# Nanobody mutations against a helical site on a TetR-like protein

This site posed a mixed chemical problem: its helices placed hydrophobic side chains beside charges of both signs, so a binder had to cover greasy surface while accommodating its polar neighbours. The target was the TetR-like C-terminal domain-containing protein from Nocardia fluminea. All structures and binding effects were computed from modelled interfaces rather than measured.

Target sequence: MLARPEPTGDLRADLLTELTATRAMLHEPATEQGMRVMIERAAVDPKFAEVKQALYRSGTSAARTTLTEAVARGDLPAELDVDLAIDQLHGPLFFRRLVANRTFDLDYVRAVLDDFLRIHSPKHPRQQGTS

Starting nanobody: EVQLVESGGGLVQPGGSLRLSCTASGMNSFFNSMGWYRQAPGNQRELAATILLNIPKDYADSVKGRFTISRDKNTVYLQMNSLKPEDTAVYYCHLEIFGLGGGDKDYWGQGTQVTVSS

A model of the two together, with the target as the first chain:
Amino acid sequence: MLARPEPTGDLRADLLTELTATRAMLHEPATEQGMRVMIERAAVDPKFAEVKQALYRSGTSAARTTLTEAVARGDLPAELDVDLAIDQLHGPLFFRRLVANRTFDLDYVRAVLDDFLRIHSPKHPRQQGTS
Amino acid sequence: EVQLVESGGGLVQPGGSLRLSCTASGMNSFFNSMGWYRQAPGNQRELAATILLNIPKDYADSVKGRFTISRDKNTVYLQMNSLKPEDTAVYYCHLEIFGLGGGDKDYWGQGTQVTVSS
């Protein structure tokens, strides 16, 4: 659907690029309104559900590739749940814009991204700090 | 204001090809369906092809395999190959903009004549 830039191999930069594009789409009035209608119709009409799923796959493909390659490089844990990670990165943006009806800036995007990276970074200490 | 600008109609011999295009402007939502309907003299307007966003949705049985609908942003195309005299009609561009709570709006072009004749 939409063209995506190639990943650079820098996990934070690549994810920031994707989330910044997501923010822009959520703040463009025609796109925001279209997303609300699509969600409503997809709940009751299989042809709309098919289109919504195709848009979901297309719109998350670059982030999914970035996450998968980062796991392969060891920049993210081997056991990362990629579907959950996609939700953790996009969920707060969609919730704020479409549910809470609030706008948000890049500082919010950075906060969401940096929290994600802190939780899933191999450098982030967990219980019993093994490394 | 929503506007639809159609082009590509004309006179062609049987077996020939034509490509229709229609550009929509003035929309306040990108989530929409576009398509082509046709009306031969004395007949009701009938579906030829539809596309939801960029995914083809429906083709009339009479055009399957010969017509291809495609879309680039706000422009929809109908590639018509192996044209037959039965394809002679006015072809109308259709835009359906979906609204919350079923507030859909339909828009129609003025139509472009396609004539398939020896």

Numbering runs sequentially along each chain rather than following an antibody scheme. Initially, binder Phe30 and Phe31 in CDR1 lay against target Thr31, Gly34, Val37, Met38 and Phe48. CDR2 covered target Lys47, Val51 and Leu55, while CDR3 reached Arg36, Val37, Glu40, Arg41 and Phe48. Each variant was made from, and compared with, the best design so far, called the working design.

## F30W + L100F

Carrying F30W + L100F, the binder formed a stronger predicted interaction than the starting design. In CDR1, Phe30 had touched only target Thr31; the larger Trp30 also reached Gly34, Met35, Met38 and Leu55, and its backbone hydrogen-bonded to that of Ala30. In CDR3, Phe100 kept leucine's contacts, suggesting that tryptophan contributed more. Both mutations were carried forward.

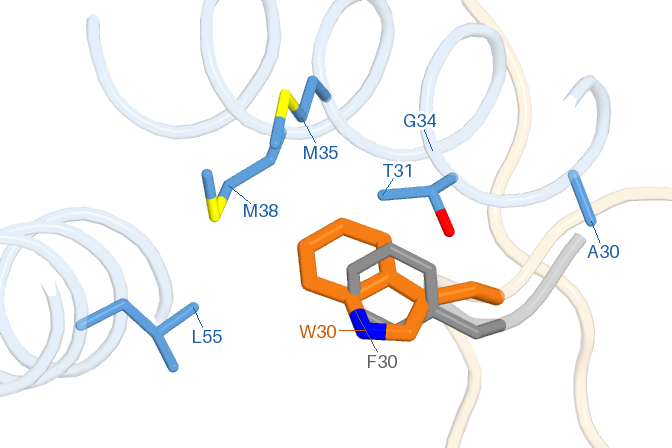
F30W, old side chain gray and new orange, with target residues including Thr31, Met35 and Met38 in blue. In every panel, a dashed line is a polar contact in that particular model; the text follows the consensus of the predictions, so the two can differ.

## W30F + L53G

W30F + L53G appeared to impair predicted binding. Phe30 touched target Met25 and Thr31 but gave up tryptophan's wider coverage, while glycine in CDR2 abandoned Leu53's contact with target Leu55. Either loss of hydrophobic packing could have been responsible.

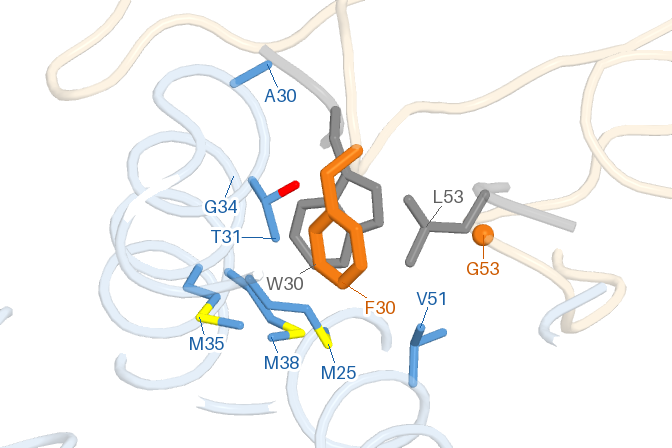
W30F + L53G near target Thr31, Met38 and Val51.

## L52Q + G99D

L52Q + G99D was expected to lower affinity sharply. Leu52 in CDR2 had rested against target Phe48 and Val51; Gln52 retained only Val51. Asp99 in CDR3 preserved the backbone hydrogen bond to target Arg41. A polar amide on hydrophobic surface was a plausible cause, though not an isolated one.

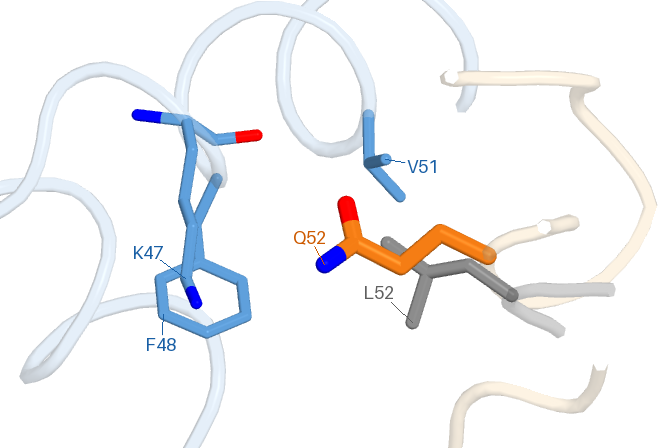
L52Q beside target Lys47, Phe48 and Val51.

## L52V + L53M

Our model suggested that L52V + L53M scarcely affected recognition. The shorter Val52 kept target Val51 but lost Phe48, and Met53 took over leucine's contact with target Leu55. Binder Lys57 gained a salt bridge to target Glu50. Staying hydrophobic may have mattered more than reaching Phe48. The working design was unchanged.

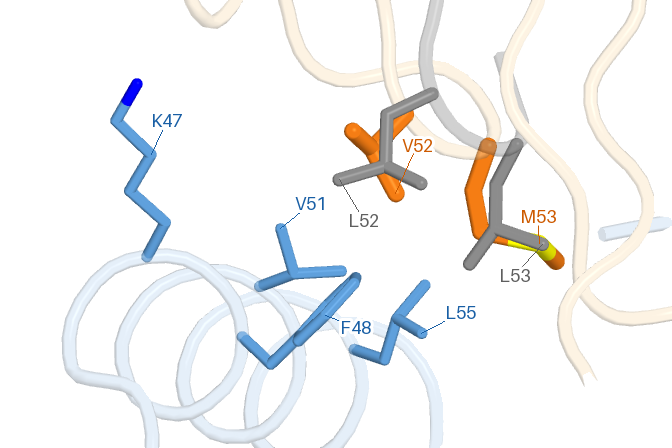
L52V + L53M near target Phe48, Val51 and Leu55.

## P56R

P56R made predicted binding stronger. Pro56 in CDR2 had no stable contact, whereas arginine lay against target Lys47 and formed a salt bridge with Glu50. Binder Ile55 also gained target Ala54 and Leu55, although Trp30 lost its backbone hydrogen bond. The new charge pair probably helped, and this variant became the working design.

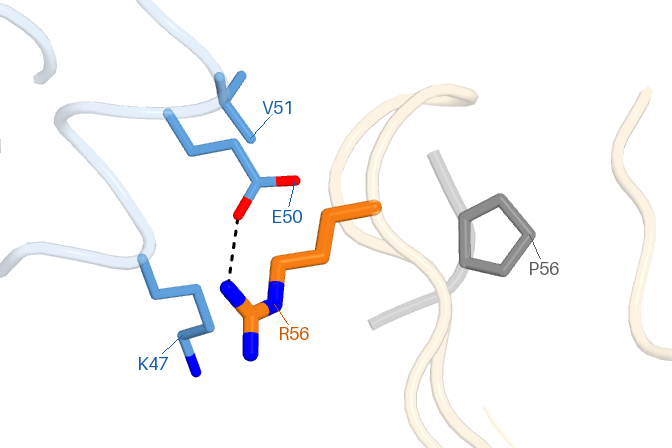
P56R with target Lys47, Glu50 and Val51, the old binder superimposed on the new pose.

## L52E

With L52E, the modelled interaction was far weaker than the working design's. Leu52 had by now contacted target Lys47, Phe48 and Val51; glutamate only grazed Val51 and formed no salt bridge with Lys47. This single mutation suggested that the patch tolerated an unpaired carboxylate poorly.

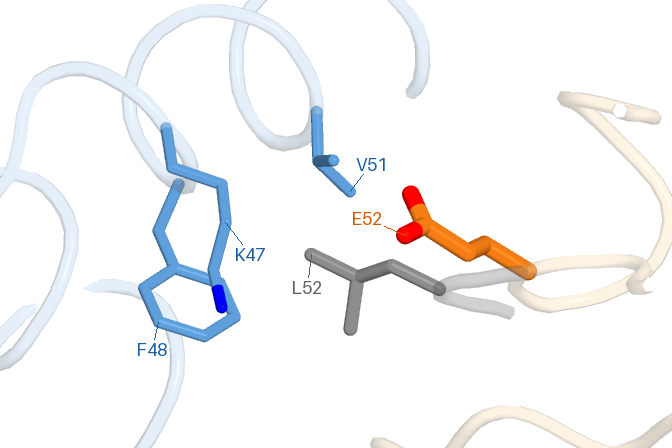
L52E beside target Lys47, Phe48 and Val51.

## F98W

F98W appeared to have little effect on predicted binding. Phe98 in CDR3 had packed against target Arg41 and Phe48, and tryptophan kept only Phe48. The larger ring brought no evident advantage and was not retained.

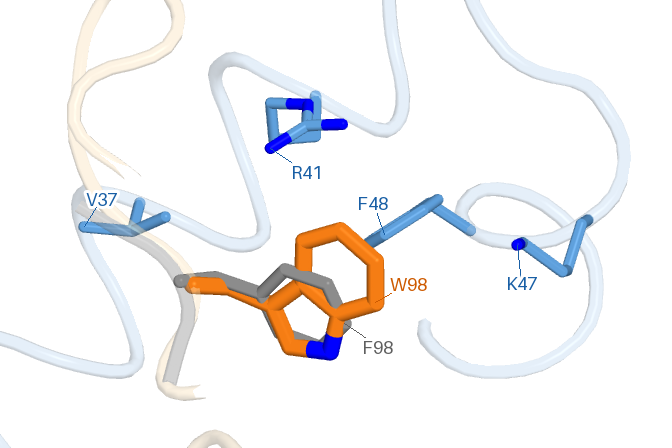
F98W near target Arg41 and Phe48.

## R56D + D104W

R56D + D104W was expected to lower affinity. Asp56 exchanged arginine's salt bridge to target Glu50 for one to Lys47. In CDR3, Trp104 lost aspartate's salt bridge to target Arg41 and hardly touched it. Opposite charges could thus pair from position 56, but the cost could not be assigned to either mutation.

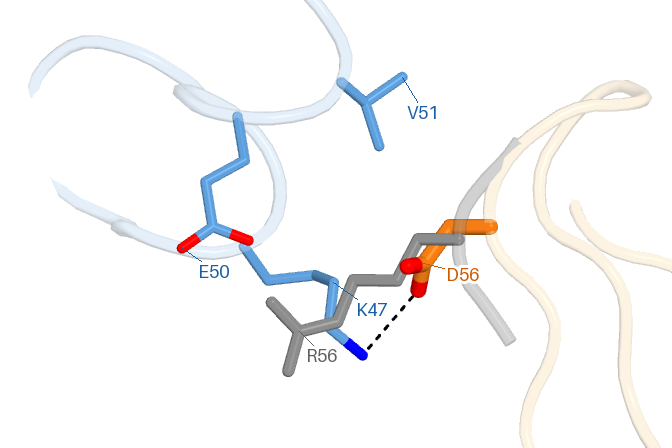
R56D with target Lys47, Glu50 and Val51.

## F98M + F100E

The model suggested that F98M + F100E left recognition about the same. Met98 preserved packing against target Arg41 and Phe48. Glu100 kept Arg36 and Val37 and added Gln33, without forming a salt bridge. Neither position seemed to require a ring, and the pair was not adopted.

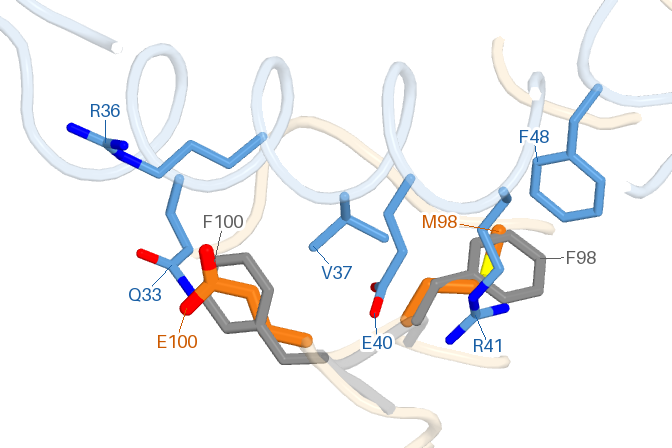
F98M + F100E near target Gln33, Arg36, Arg41 and Phe48.

## L53I

L53I made predicted binding essentially no different. Leucine had touched target Val51 and Leu55, while isoleucine kept only Val51. A differently branched hydrophobic side chain apparently sufficed, and Leu53 stayed.

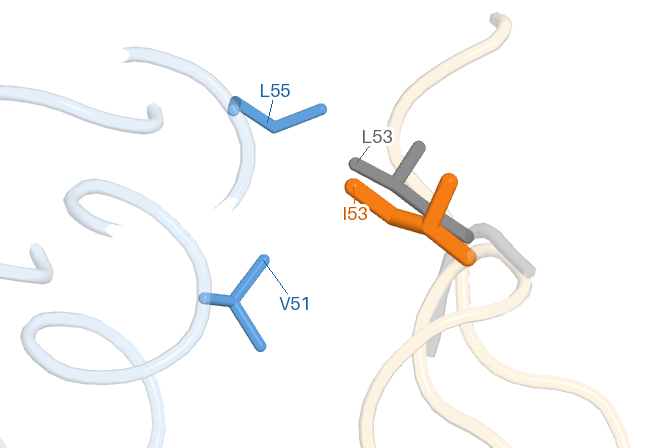
L53I beside target Val51 and Leu55.

## G99E + D104S

Carrying G99E + D104S, the binder roughly matched the working design in modelled binding. Glu99 kept the backbone hydrogen bond to target Arg41, while Ser104 lost the salt bridge. The backbones of binder Gly102 and Gly103 gained hydrogen bonds to Arg41, perhaps compensating. Neither mutation was kept.

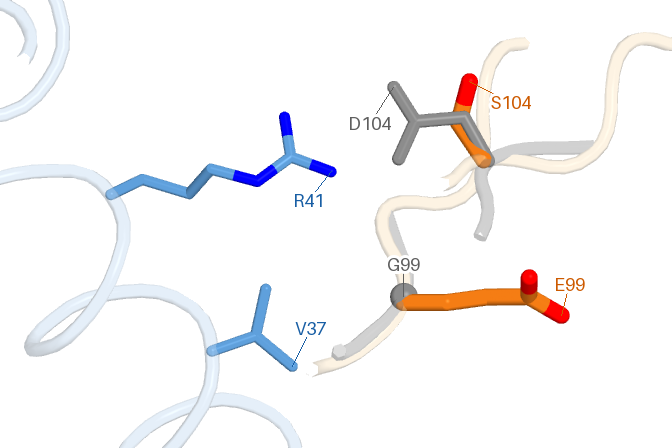
G99E + D104S near target Val37 and Arg41.

## L52Y + F100M

L52Y + F100M appeared to leave predicted binding unchanged. Tyr52 lost target Val51 but still packed against Lys47 and Phe48, and hydrogen-bonded to Lys47. Its ring probably supplied nonpolar surface while its hydroxyl found a partner. Met100 kept target Arg36 and Val37 and added Glu40. The working design stood.

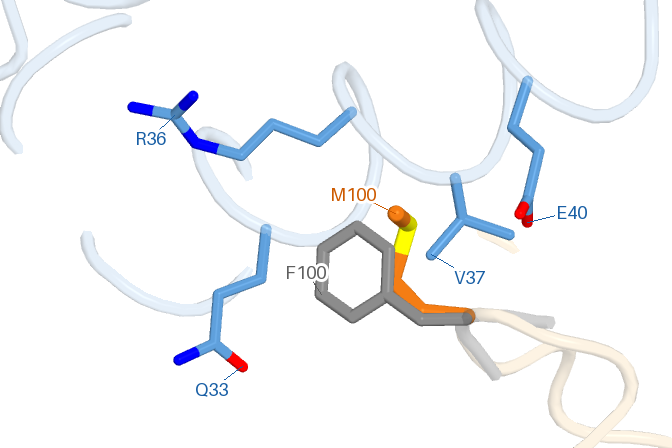
F100M with target Gln33, Arg36, Val37 and Glu40.

## L52I + G103N

L52I + G103N was expected to raise affinity. Ile52 touched the same target residues as leucine: Lys47, Phe48 and Val51. In CDR3, Gly103 had no stable contact, and asparagine only brushed target Arg41. The contacts did not explain the gain or separate the mutations. Both entered the working design.

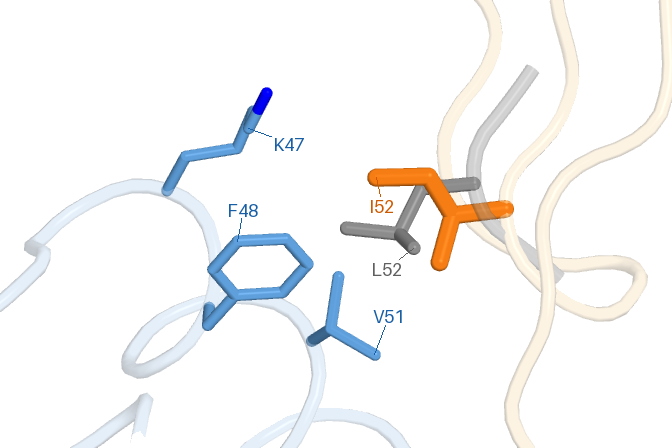
L52I beside target Lys47, Phe48 and Val51.

## F31A + I55L

Our model suggested that F31A + I55L hindered recognition. Ala31 retained target Gly34 and Met38 but lost Val37 and Phe48, and binder Trp30 lost target Met38. In CDR2, leucine kept isoleucine's contacts with target Ala54 and Leu55. Removing the ring was therefore the likelier cause.

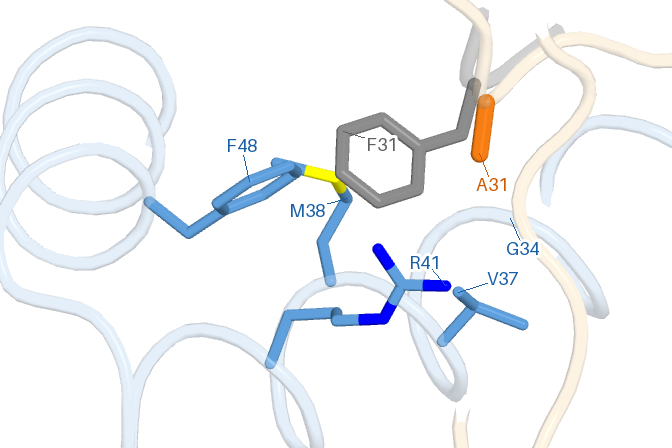
F31A with target Gly34, Val37, Met38 and Phe48.

## F100L

F100L made no appreciable difference to predicted binding. Both side chains lay against target Arg36, Val37 and Glu40. This reversion supported the inference that tryptophan had driven the gain from F30W + L100F. Phe100 remained.

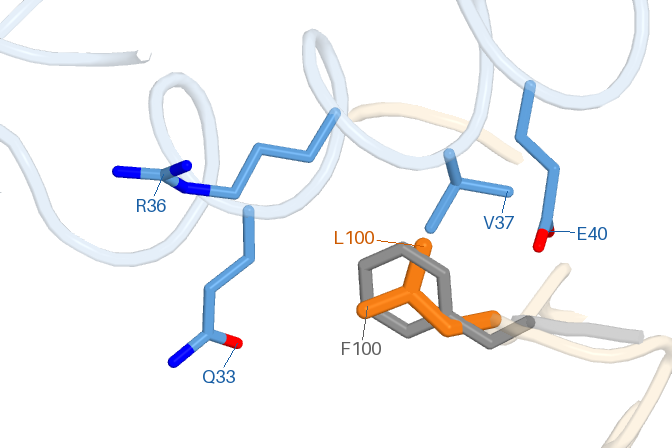
F100L near target Arg36, Val37 and Glu40.

## N28V + W30L

With N28V + W30L, the computed interaction was weaker than the working design's. In CDR1, Val28 only skimmed target Ala30, as asparagine had. Leu30 kept target Thr31 but lost Ala30, Gly34, Met35, Met38 and Leu55. Like phenylalanine, leucine seemed too small to span this surface.

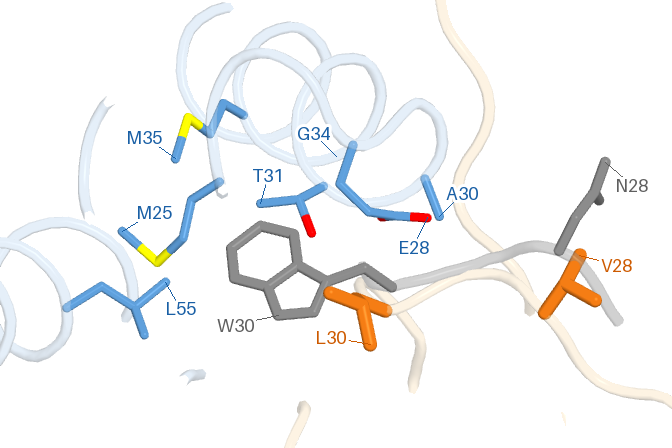
N28V + W30L near target Ala30, Thr31, Met35 and Leu55.

## F98L + D104E

F98L + D104E appeared to impair predicted binding. Leu98 still packed against target Arg41 and Phe48, and Glu104 preserved the salt bridge to Arg41. Binder Trp30 lost target Met38, but the contacts offered no clear explanation.

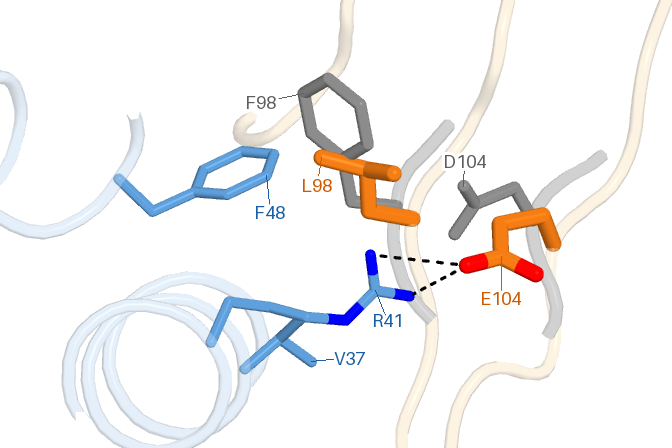
F98L + D104E near target Val37, Arg41 and Phe48.

## The final design

The best design overall carried F30W + L52I + P56R + L100F + G103N. It was predicted to bind far better than the starting nanobody, with a confidently modelled interface.

Final sequence: EVQLVESGGGLVQPGGSLRLSCTASGMNSWFNSMGWYRQAPGNQRELAATIILNIRKDYADSVKGRFTISRDKNTVYLQMNSLKPEDTAVYYCHLEIFGFGGNDKDYWGQGTQVTVSS

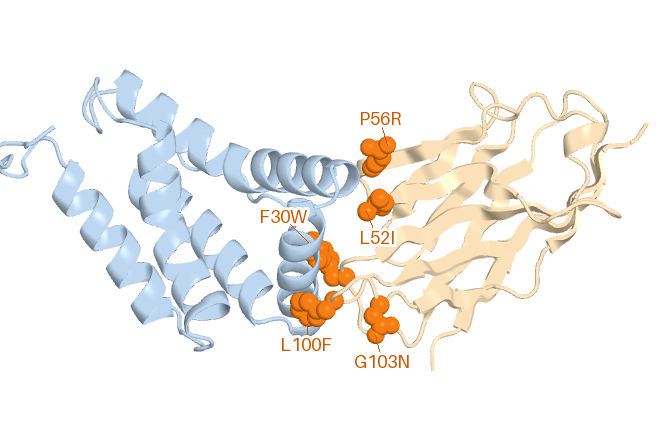
The final complex, target pale blue and binder pale orange, with side chains differing from the start as orange spheres.

## What this target wanted from a binder

The predictions favored large aromatics in CDR1: Trp30 spanning target Thr31, Met35, Met38 and Leu55, and Phe31 reaching target Val37 and Phe48. Every variant that shrank either fared worse, although each carried a second mutation.

In CDR2, they favored hydrophobic surface at position 52, against target Phe48 and Val51, hydrophobic side chains at 53 and 55, and Arg56 paired with target Glu50. Glutamate at 52 was the clearest thing to avoid, with glutamine there and glycine at 53 also suspect.

CDR3 was more permissive. Position 98 accepted phenylalanine, tryptophan or methionine against target Phe48, position 100 tolerated varied chemistry, and position 99 bonded through its backbone. Asp104 paired with target Arg41; serine was tolerated alongside G99E, but variants carrying tryptophan or glutamate at 104 were predicted to bind less well, leaving aspartate the safer choice.